Interviewer: The target is a MoaD/ThiS family protein from Bacillota, possibly a single domain of it: MVRVLFFAGIREITRAKETRVAAGSVEELLRELAARYGPKFQSAVYGPDGLSREAILILNGRHLAHLPDGLKTKLVPGDTVSIFPLVAGG

The starting design is a 90-residue minibinder: SNPYPYVEFPEENLHDDLVLIFKIFAMGLSGELKAEAERLVKRLEEKRDEMSSEEARRMASFIANFMILSKSTPKTMRKVLSLIRELLNQ

Predicted structure:
Amino acid sequence: MVRVLFFAGIREITRAKETRVAAGSVEELLRELAARYGPKFQSAVYGPDGLSREAILILNGRHLAHLPDGLKTKLVPGDTVSIFPLVAGG
Amino acid sequence: SNPYPYVEFPEENLHDDLVLIFKIFAMGLSGELKAEAERLVKRLEEKRDEMSSEEARRMASFIANFMILSKSTPKTMRKVLSLIRELLNQ
Repeated sequence: MVRVLFFAGIREITRAKETRVAAGSVEELLRELAARYGPKFQSAVYGPDGLSREAILILNGRHLAHLPDGLKTKLVPGDTVSIFPLVAGG
Repeated sequence: SNPYPYVEFPEENLHDDLVLIFKIFAMGLSGELKAEAERLVKRLEEKRDEMSSEEARRMASFIANFMILSKSTPKTMRKVLSLIRELLNQ
């Protein structure tokens, strides 16, 4: 099971601070979370080219954008995925 | 407009979220840097009740934004840990 942590406005959508997901990759994990939490979650994390620019995913302390495999990054039991919304400046 | 995205941390559970985000940051480290980060997490847990909400939010945002904006190199992580250590020892 992968531990998933929700922060800030993501937590308001999920109404949960944490959940656990059986998934072998980040894309599988996001698909499962979208199924659990519905269209508001989908809109918060997905954009036209995959992950929304308004969503941040941190895998074991590392930003997904800095991982070479992106959404295809493999997950193993014990991994921790954290999801944050970005707030635009101004 | 603000050129940098950021993460807002709401007042509810702020100090718990600060500890949690620091633990997430430590997950991305290895060797002596990780050991140092884990020691600083314990230091934070001891001092959390002495931190104002403004101090806690600022530290949580600093750590989260650093993971988002910075490439995770040992040099940058060492700098972040040094700054956190300084803040916790004040």

Where does it sit?

Designer: On a largely hydrophobic face of the target's strands, including L5, F7, I56 and F84, and along the target's C-terminal tail. All structures and binding outcomes here are computed, not measured.

Interviewer: Each trial modifies the parent, the best design so far. Does P3S/P5N/F62Y strengthen the predicted hold on the target?

Designer: Yes, predicted binding strengthens, making this the parent. Binder loop position 5 trades packing against target L86 for light contact with V87, A88 and G89, and binder F9 leaves target F84. Positions 3 and 62 have no steady target contact. Removing prolines may free the loop, but the contacts don't explain the gain.

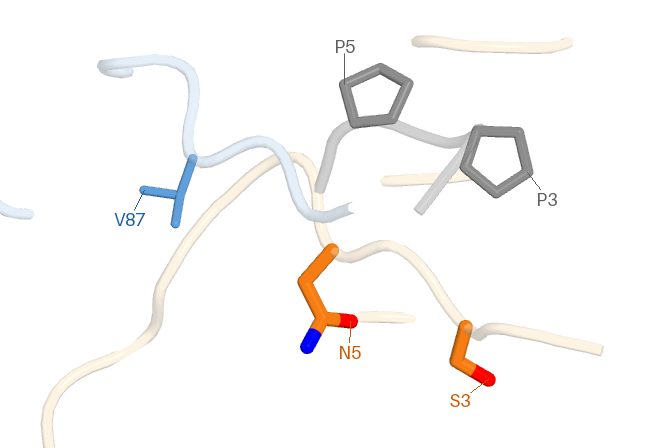
P5N and P3S near target V87, with the old binder laid onto the new pose, old side chains gray, new ones orange and target residues blue. Throughout, dashed lines are the polar contacts of just the one model drawn; the text goes by what most predictions agree on, which may be fewer bonds.

Interviewer: Is M59Q/S61K predicted to bind more or less avidly?

Designer: More avidly, in the model, so both swaps carry forward. Neither helix 3 position steadily touches the target, suggesting an indirect effect. Binder Y6, V7 and I21 gain packing against target A88, P85 and F7 respectively, while binder N13 and M67 lose contacts.

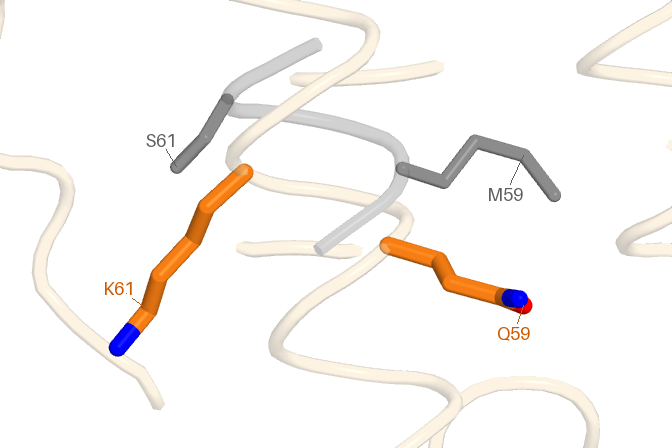
M59Q and S61K, with the old binder laid onto the new pose and no target residue close enough to draw.

Interviewer: What is the expected impact of V7A/K71H?

Designer: Predicted binding strength decreases. Binder V7 rests against target F84 and P85, whereas the smaller alanine only grazes P85 and L86. Binder H71 adds a hydrogen bond to target H66, but binder I68 leaves target I56. Reduced hydrophobic packing may outweigh the new bond.

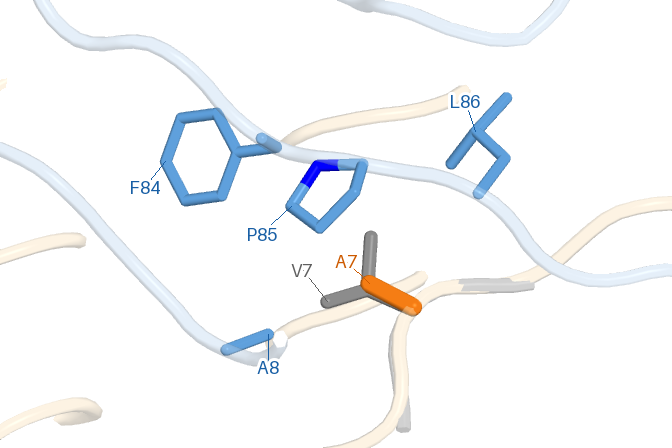
V7A beside target A8, F84, P85 and L86.

Interviewer: Is S30E/S70I/K71P a predicted improvement or regression?

Designer: Neither; it is modelled on par, and the parent stays. Binder loop position 70 loses its backbone hydrogen bond to target H63, while binder M67 gains one, perhaps compensating. Proline at 71 still lies against target H66, and position 30 stays out of contact.

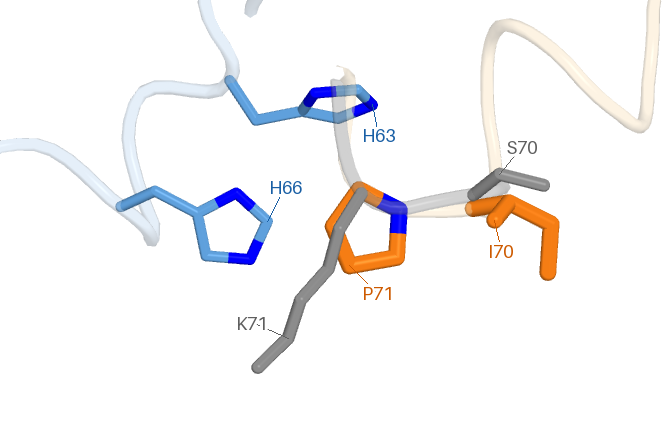
K71P and S70I beside target H63 and H66.

Interviewer: Is N5P/L81F worth synthesizing for tighter binding?

Designer: Probably not; predicted binding looks unchanged. In this parent, binder N5 lies against target L86, as does the restored proline. Binder Y4 slips off target G89, and position 81 in helix 4 has no steady contact. This suggests P5N alone doesn't account for the first trial's gain.

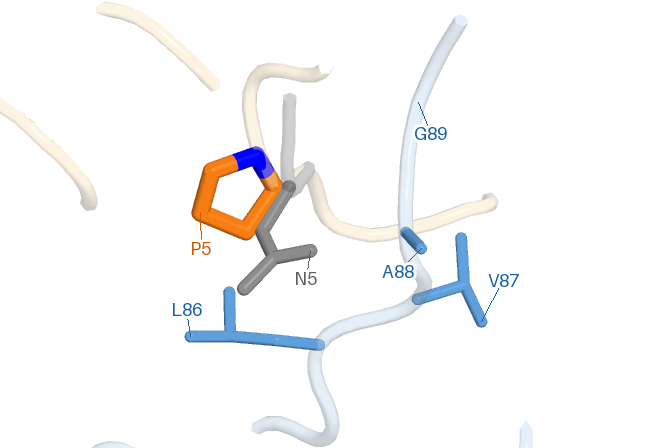
N5P beside target L86, V87, A88 and G89.

Interviewer: If the binder carried D17I/L20I/S72I, would predicted binding get stronger?

Designer: No, it is predicted to weaken sharply, with no reliable pose. In the parent, binder D17 forms a salt bridge with target R11, binder L20 covers target L5 and F7, and binder S72 hydrogen-bonds to the backbone of target G61. Isoleucine lacks aspartate's charge and serine's hydroxyl, and branches differently from leucine. Any of these could matter.

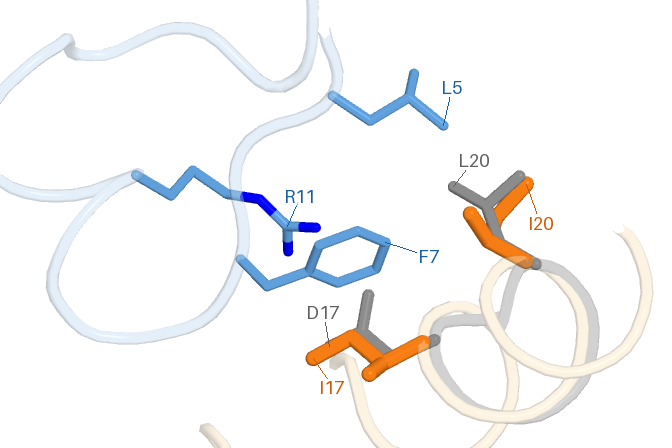
L20I and D17I near target L5, F7 and R11, with the variant laid onto the earlier pose.

Interviewer: Does F22L/A60M strengthen the modelled hold?

Designer: Yes, predicted binding strengthens, and this becomes the parent. Neither position, in helices 1 and 3, steadily contacts the target. Binder N5 gains a hydrogen bond to target E54, while binder V7 leaves target P85. Repacking within the binder is a possible cause, though the contacts don't establish it.

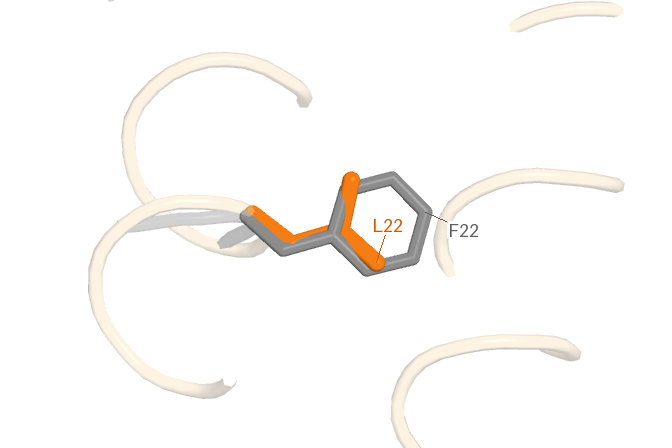
F22L, with no target residue close enough to draw.

Interviewer: Should F9W/S70A/K71P bind more or less avidly in the model?

Designer: Less avidly, by prediction. The larger tryptophan at binder loop position 9 reaches target F7 and F84, where phenylalanine only brushes F7. But positions 70 and 71 loosen from target H63 and H66, and binder N5 and S72 lose their hydrogen bonds. The added aromatic contact apparently doesn't offset the other changes.

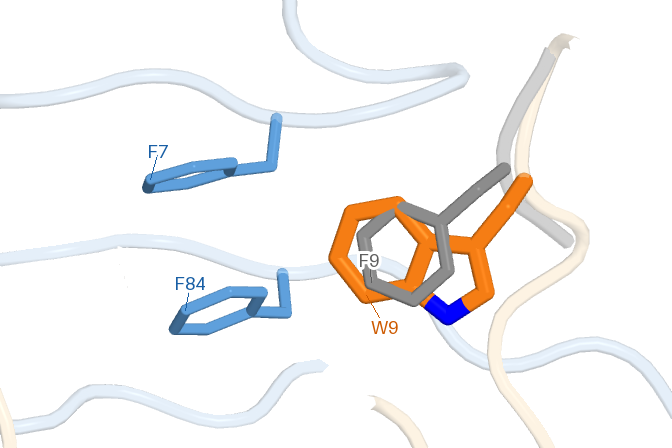
F9W beside target F7 and F84.

Interviewer: What is the computed impact of Y6L/M67E?

Designer: Predicted binding strength falls steeply. Binder Y6 makes a backbone hydrogen bond with target V87 and lies along V87, A88 and G89. Leucine keeps the bond but loses the packing, suggesting that a flat ring suits this tail. Binder G28 also loses its backbone bond to target N60. Position 67 only grazes target H63 either way, though its new charge could contribute.

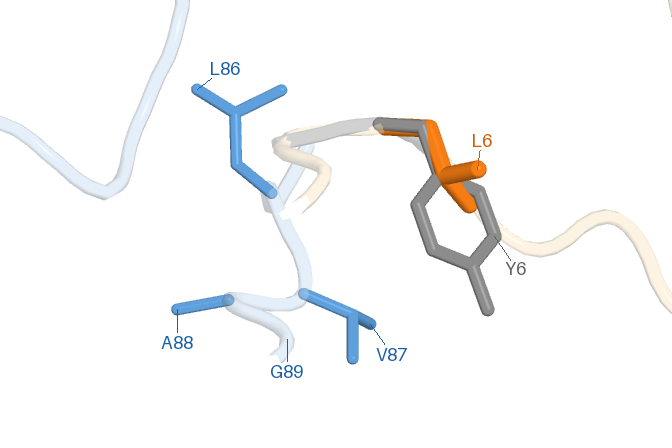
Y6L beside target L86, V87, A88 and G89.

Interviewer: Is Y6N/M27T a modelled improvement or regression?

Designer: A large predicted regression. Asparagine likewise keeps the backbone bond to target V87 without tyrosine's packing. In helix 1, the short threonine loses methionine's reach to target T80 and only brushes N60 and G61. Binder G28 again loses its bond. Both swaps remove surface that probably helps seat the binder.

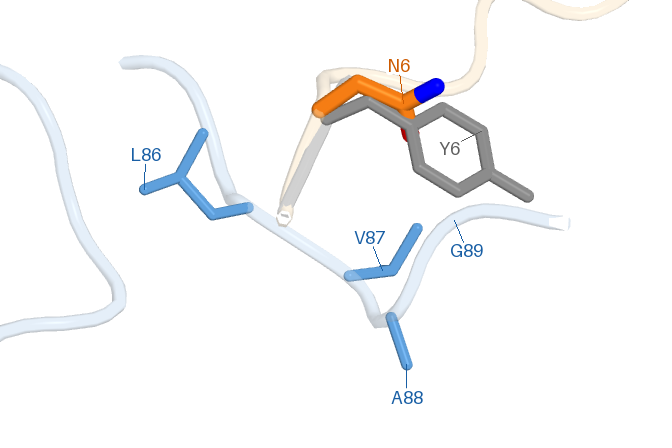
Y6N beside target L86, V87, A88 and G89.

Interviewer: Would the predictions justify making Y4T/L20Y/G28D?

Designer: No, it is expected to bind worse. Binder T4 loses the backbone bond to target G89, and Y20 touches target F7 but no longer L5. Binder D28 meets target G61 and R62 but gives up glycine's backbone bond with N60. Having no side chain may let glycine approach that loop more closely.

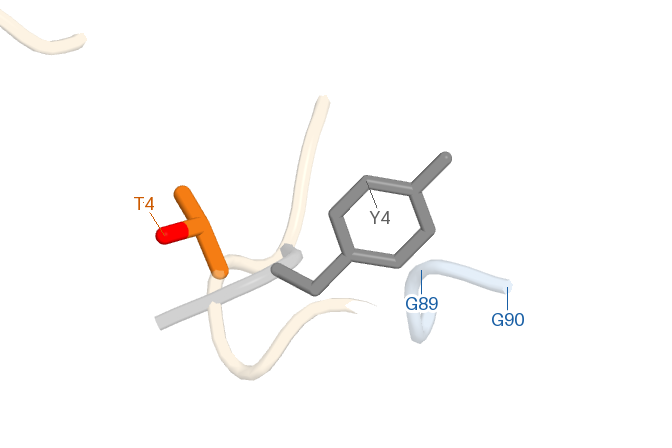
Y4T beside target G89 and G90.

Interviewer: With N5M/D17E, would modelled binding get stronger?

Designer: No, it is predicted to stay about the same, so the parent remains. Binder M5 exchanges the hydrogen bond to target E54 for packing against E54 and L86 through A88. Binder E17 leaves target F7 but keeps the R11 salt bridge, which may be what counts. Binder L20 leaves target L5 and binder S72 loses its bond, with no net cost.

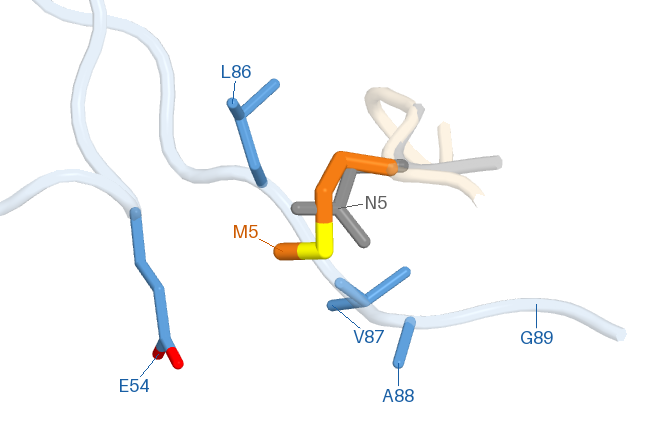
N5M beside target E54, L86, V87, A88 and G89.

Interviewer: Does Y6M/I21R/I24V strengthen the predicted grip?

Designer: No, predicted binding gets far weaker, and no pose is dependable. In the parent, binder I21 covers target F7 and F84, and binder I24 covers target L5, F7 and S82. Arginine would put charge into this hydrophobic patch, valine would fill less of it, and methionine removes the ring at position 6. Their effects can't be separated.

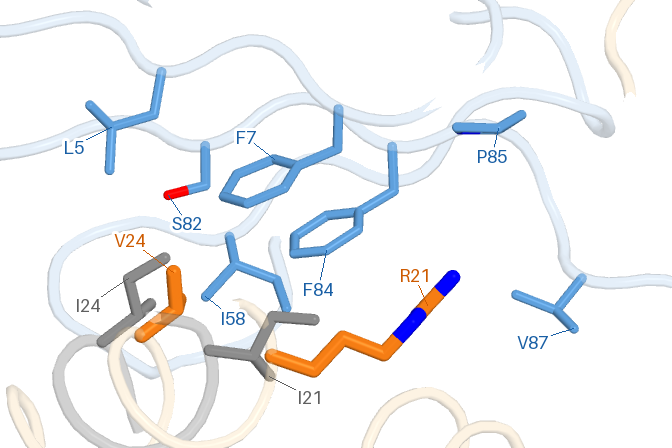
I24V and I21R with target L5, F7, I58, S82, F84, P85 and V87.

Interviewer: Is Y6H/I68D expected to bind more or less avidly?

Designer: Far less avidly, by prediction, and the binder's placement is uncertain. The parent's I68, in helix 3, nestles against target I56 and F84, with a backbone bond to H63. Burying aspartate there would probably be costly. Histidine also shrinks the ring at position 6, so neither swap takes sole blame.

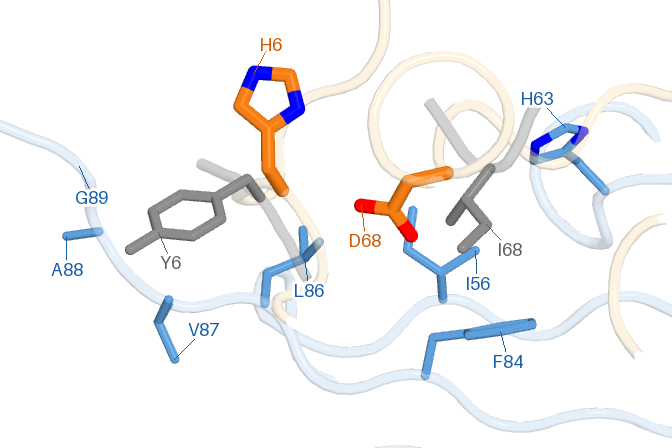
I68D and Y6H, laid onto the earlier pose, with target I56, H63, F84 and L86 through G89.

Interviewer: How does Y4R/F25Y affect computed binding?

Designer: Predicted binding strength decreases. Binder R4 keeps the backbone bond to target G89 but loses the packing. Binder F25, in helix 1, fits against target I58, G61 and H63, while tyrosine retains only I58. Its extra hydroxyl may be hard to accommodate.

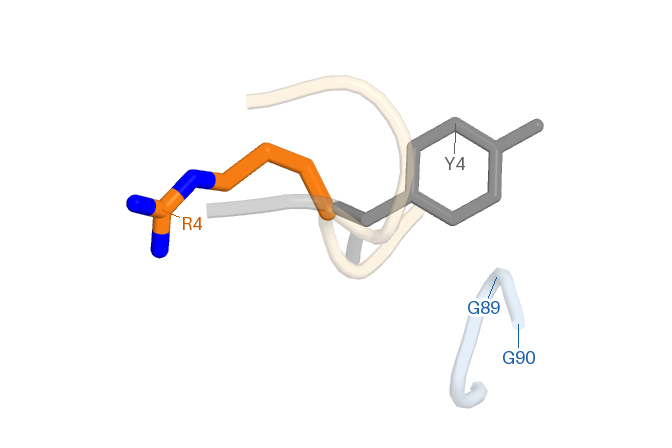
Y4R beside target G89 and G90.

Interviewer: Is Y4F/D17E/G28R a predicted improvement or regression?

Designer: A large regression in the model, with a different pose. Binder E17 now forms a salt bridge with target R62 instead of R11, binder R28 pairs with target E54, and binder F4 has no steady contact. D17E was tolerated earlier and Y4F is conservative, so I suspect the bulky arginine replacing glycine. New salt bridges need not mean a better interface.

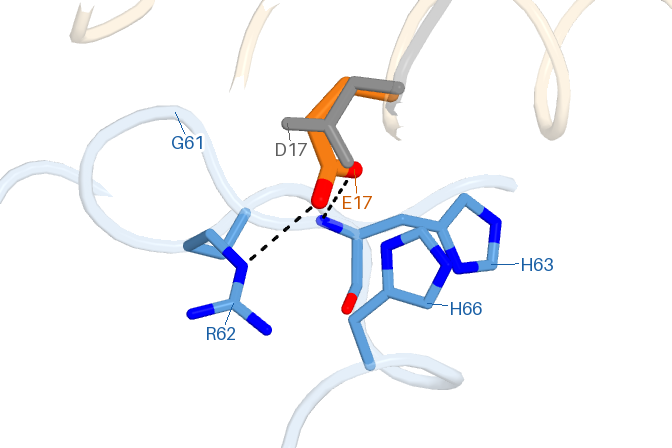
D17E near target G61, R62, H63 and H66, with the old binder laid onto the new pose.

Interviewer: Does L20F/F25Y look worth synthesizing?

Designer: No, it is predicted to bind much worse. Binder F20 keeps target F7 but loses L5, as tyrosine did there. Binder Y25 retains only target H63, and binder N5 loses its bond to target E54. Both side chains grow, perhaps spoiling the fit of helix 1.

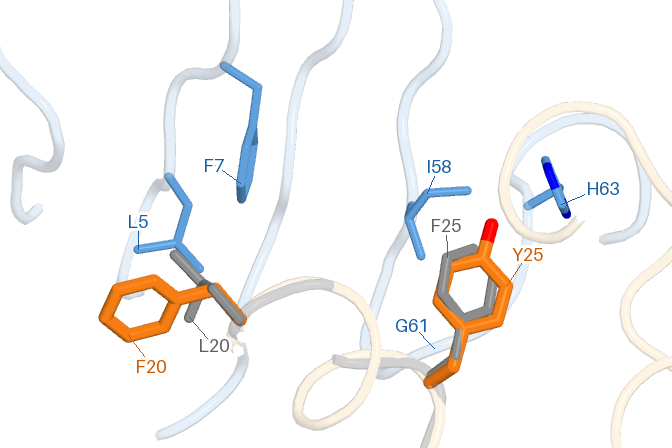
F25Y and L20F with target L5, F7, I58, G61 and H63.

Interviewer: If the binder carried D17T/S72K, would the model show stronger binding?

Designer: No, predicted binding would weaken greatly. Binder T17 still touches target F7 but cannot form the R11 salt bridge. Binder K72 keeps the bond to target G61, though neighboring K71 leaves target H66. Together with the isoleucine and glutamate variants, this points to a need for negative charge at 17, without isolating it.

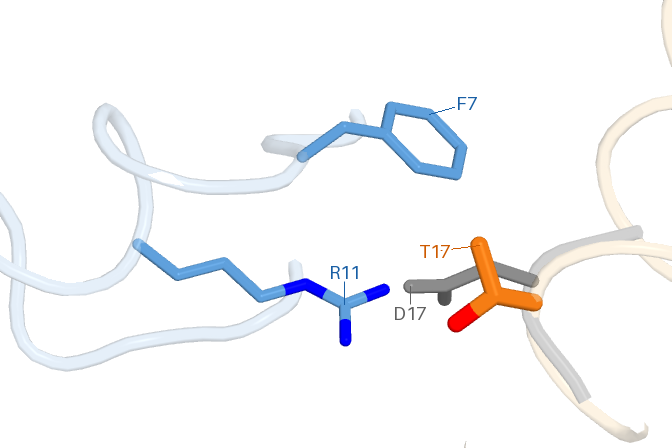
D17T beside target F7 and R11.

Interviewer: Does Y4E/S70G strengthen the computed hold?

Designer: No, predicted binding stays roughly where it was. Binder E4 and G70 keep their backbone bonds to target G89 and H63, which may explain the tolerance. Position 4 loses its packing and binder S72 its bond, while binder F9, M67 and L69 gain contacts.

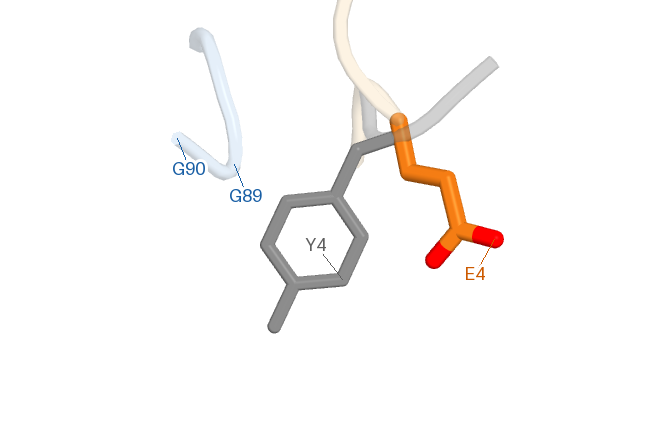
Y4E beside target G89 and G90.

Interviewer: Which design is best overall?

Designer: The parent from the seventh trial, carrying P3S/P5N/F22L/M59Q/A60M/S61K/F62Y. It has a confidently modelled interface and is predicted to bind far better than the start. Of those positions, only 5 steadily touches the target.

Its sequence is: SNSYNYVEFPEENLHDDLVLILKIFAMGLSGELKAEAERLVKRLEEKRDEMSSEEARRQMKYIANFMILSKSTPKTMRKVLSLIRELLNQ

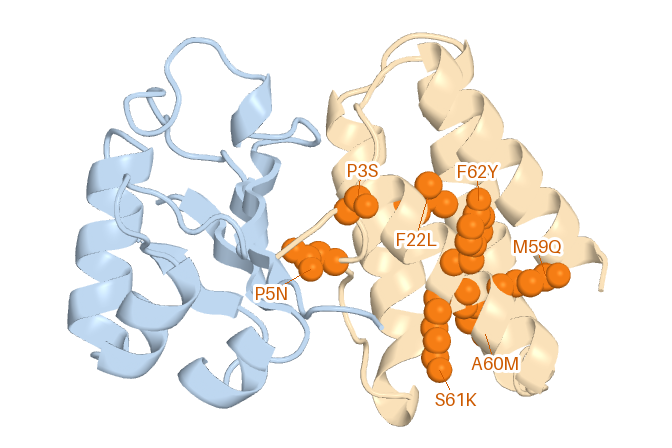
The final complex, with the target pale blue, the binder pale orange and side chains that differ from the start as orange spheres.

Interviewer: What does this target want from a binder?

Designer: The predictions favor hydrophobic side chains fitted to its strands: binder L20, I21 and I24 over target L5, F7 and F84, binder F25 against target I58, and binder I68 against target I56. They favor aspartate or glutamate at binder position 17 facing target R11, long methionine at 27, and glycine at 28 beside target N60. Along the target's tail, they favor tyrosine at binder position 6 and backbone bonds from positions 4 and 6.

Binder positions 4, 5, 70 and 71 tolerate some variety. The predictions argue against charge at 21 or 68, aromatic rings at 20, tyrosine at 25, charged replacements for G28, and losing either the ring at 6 or the acid at 17. Since the swaps come in groups, each preference remains an inference.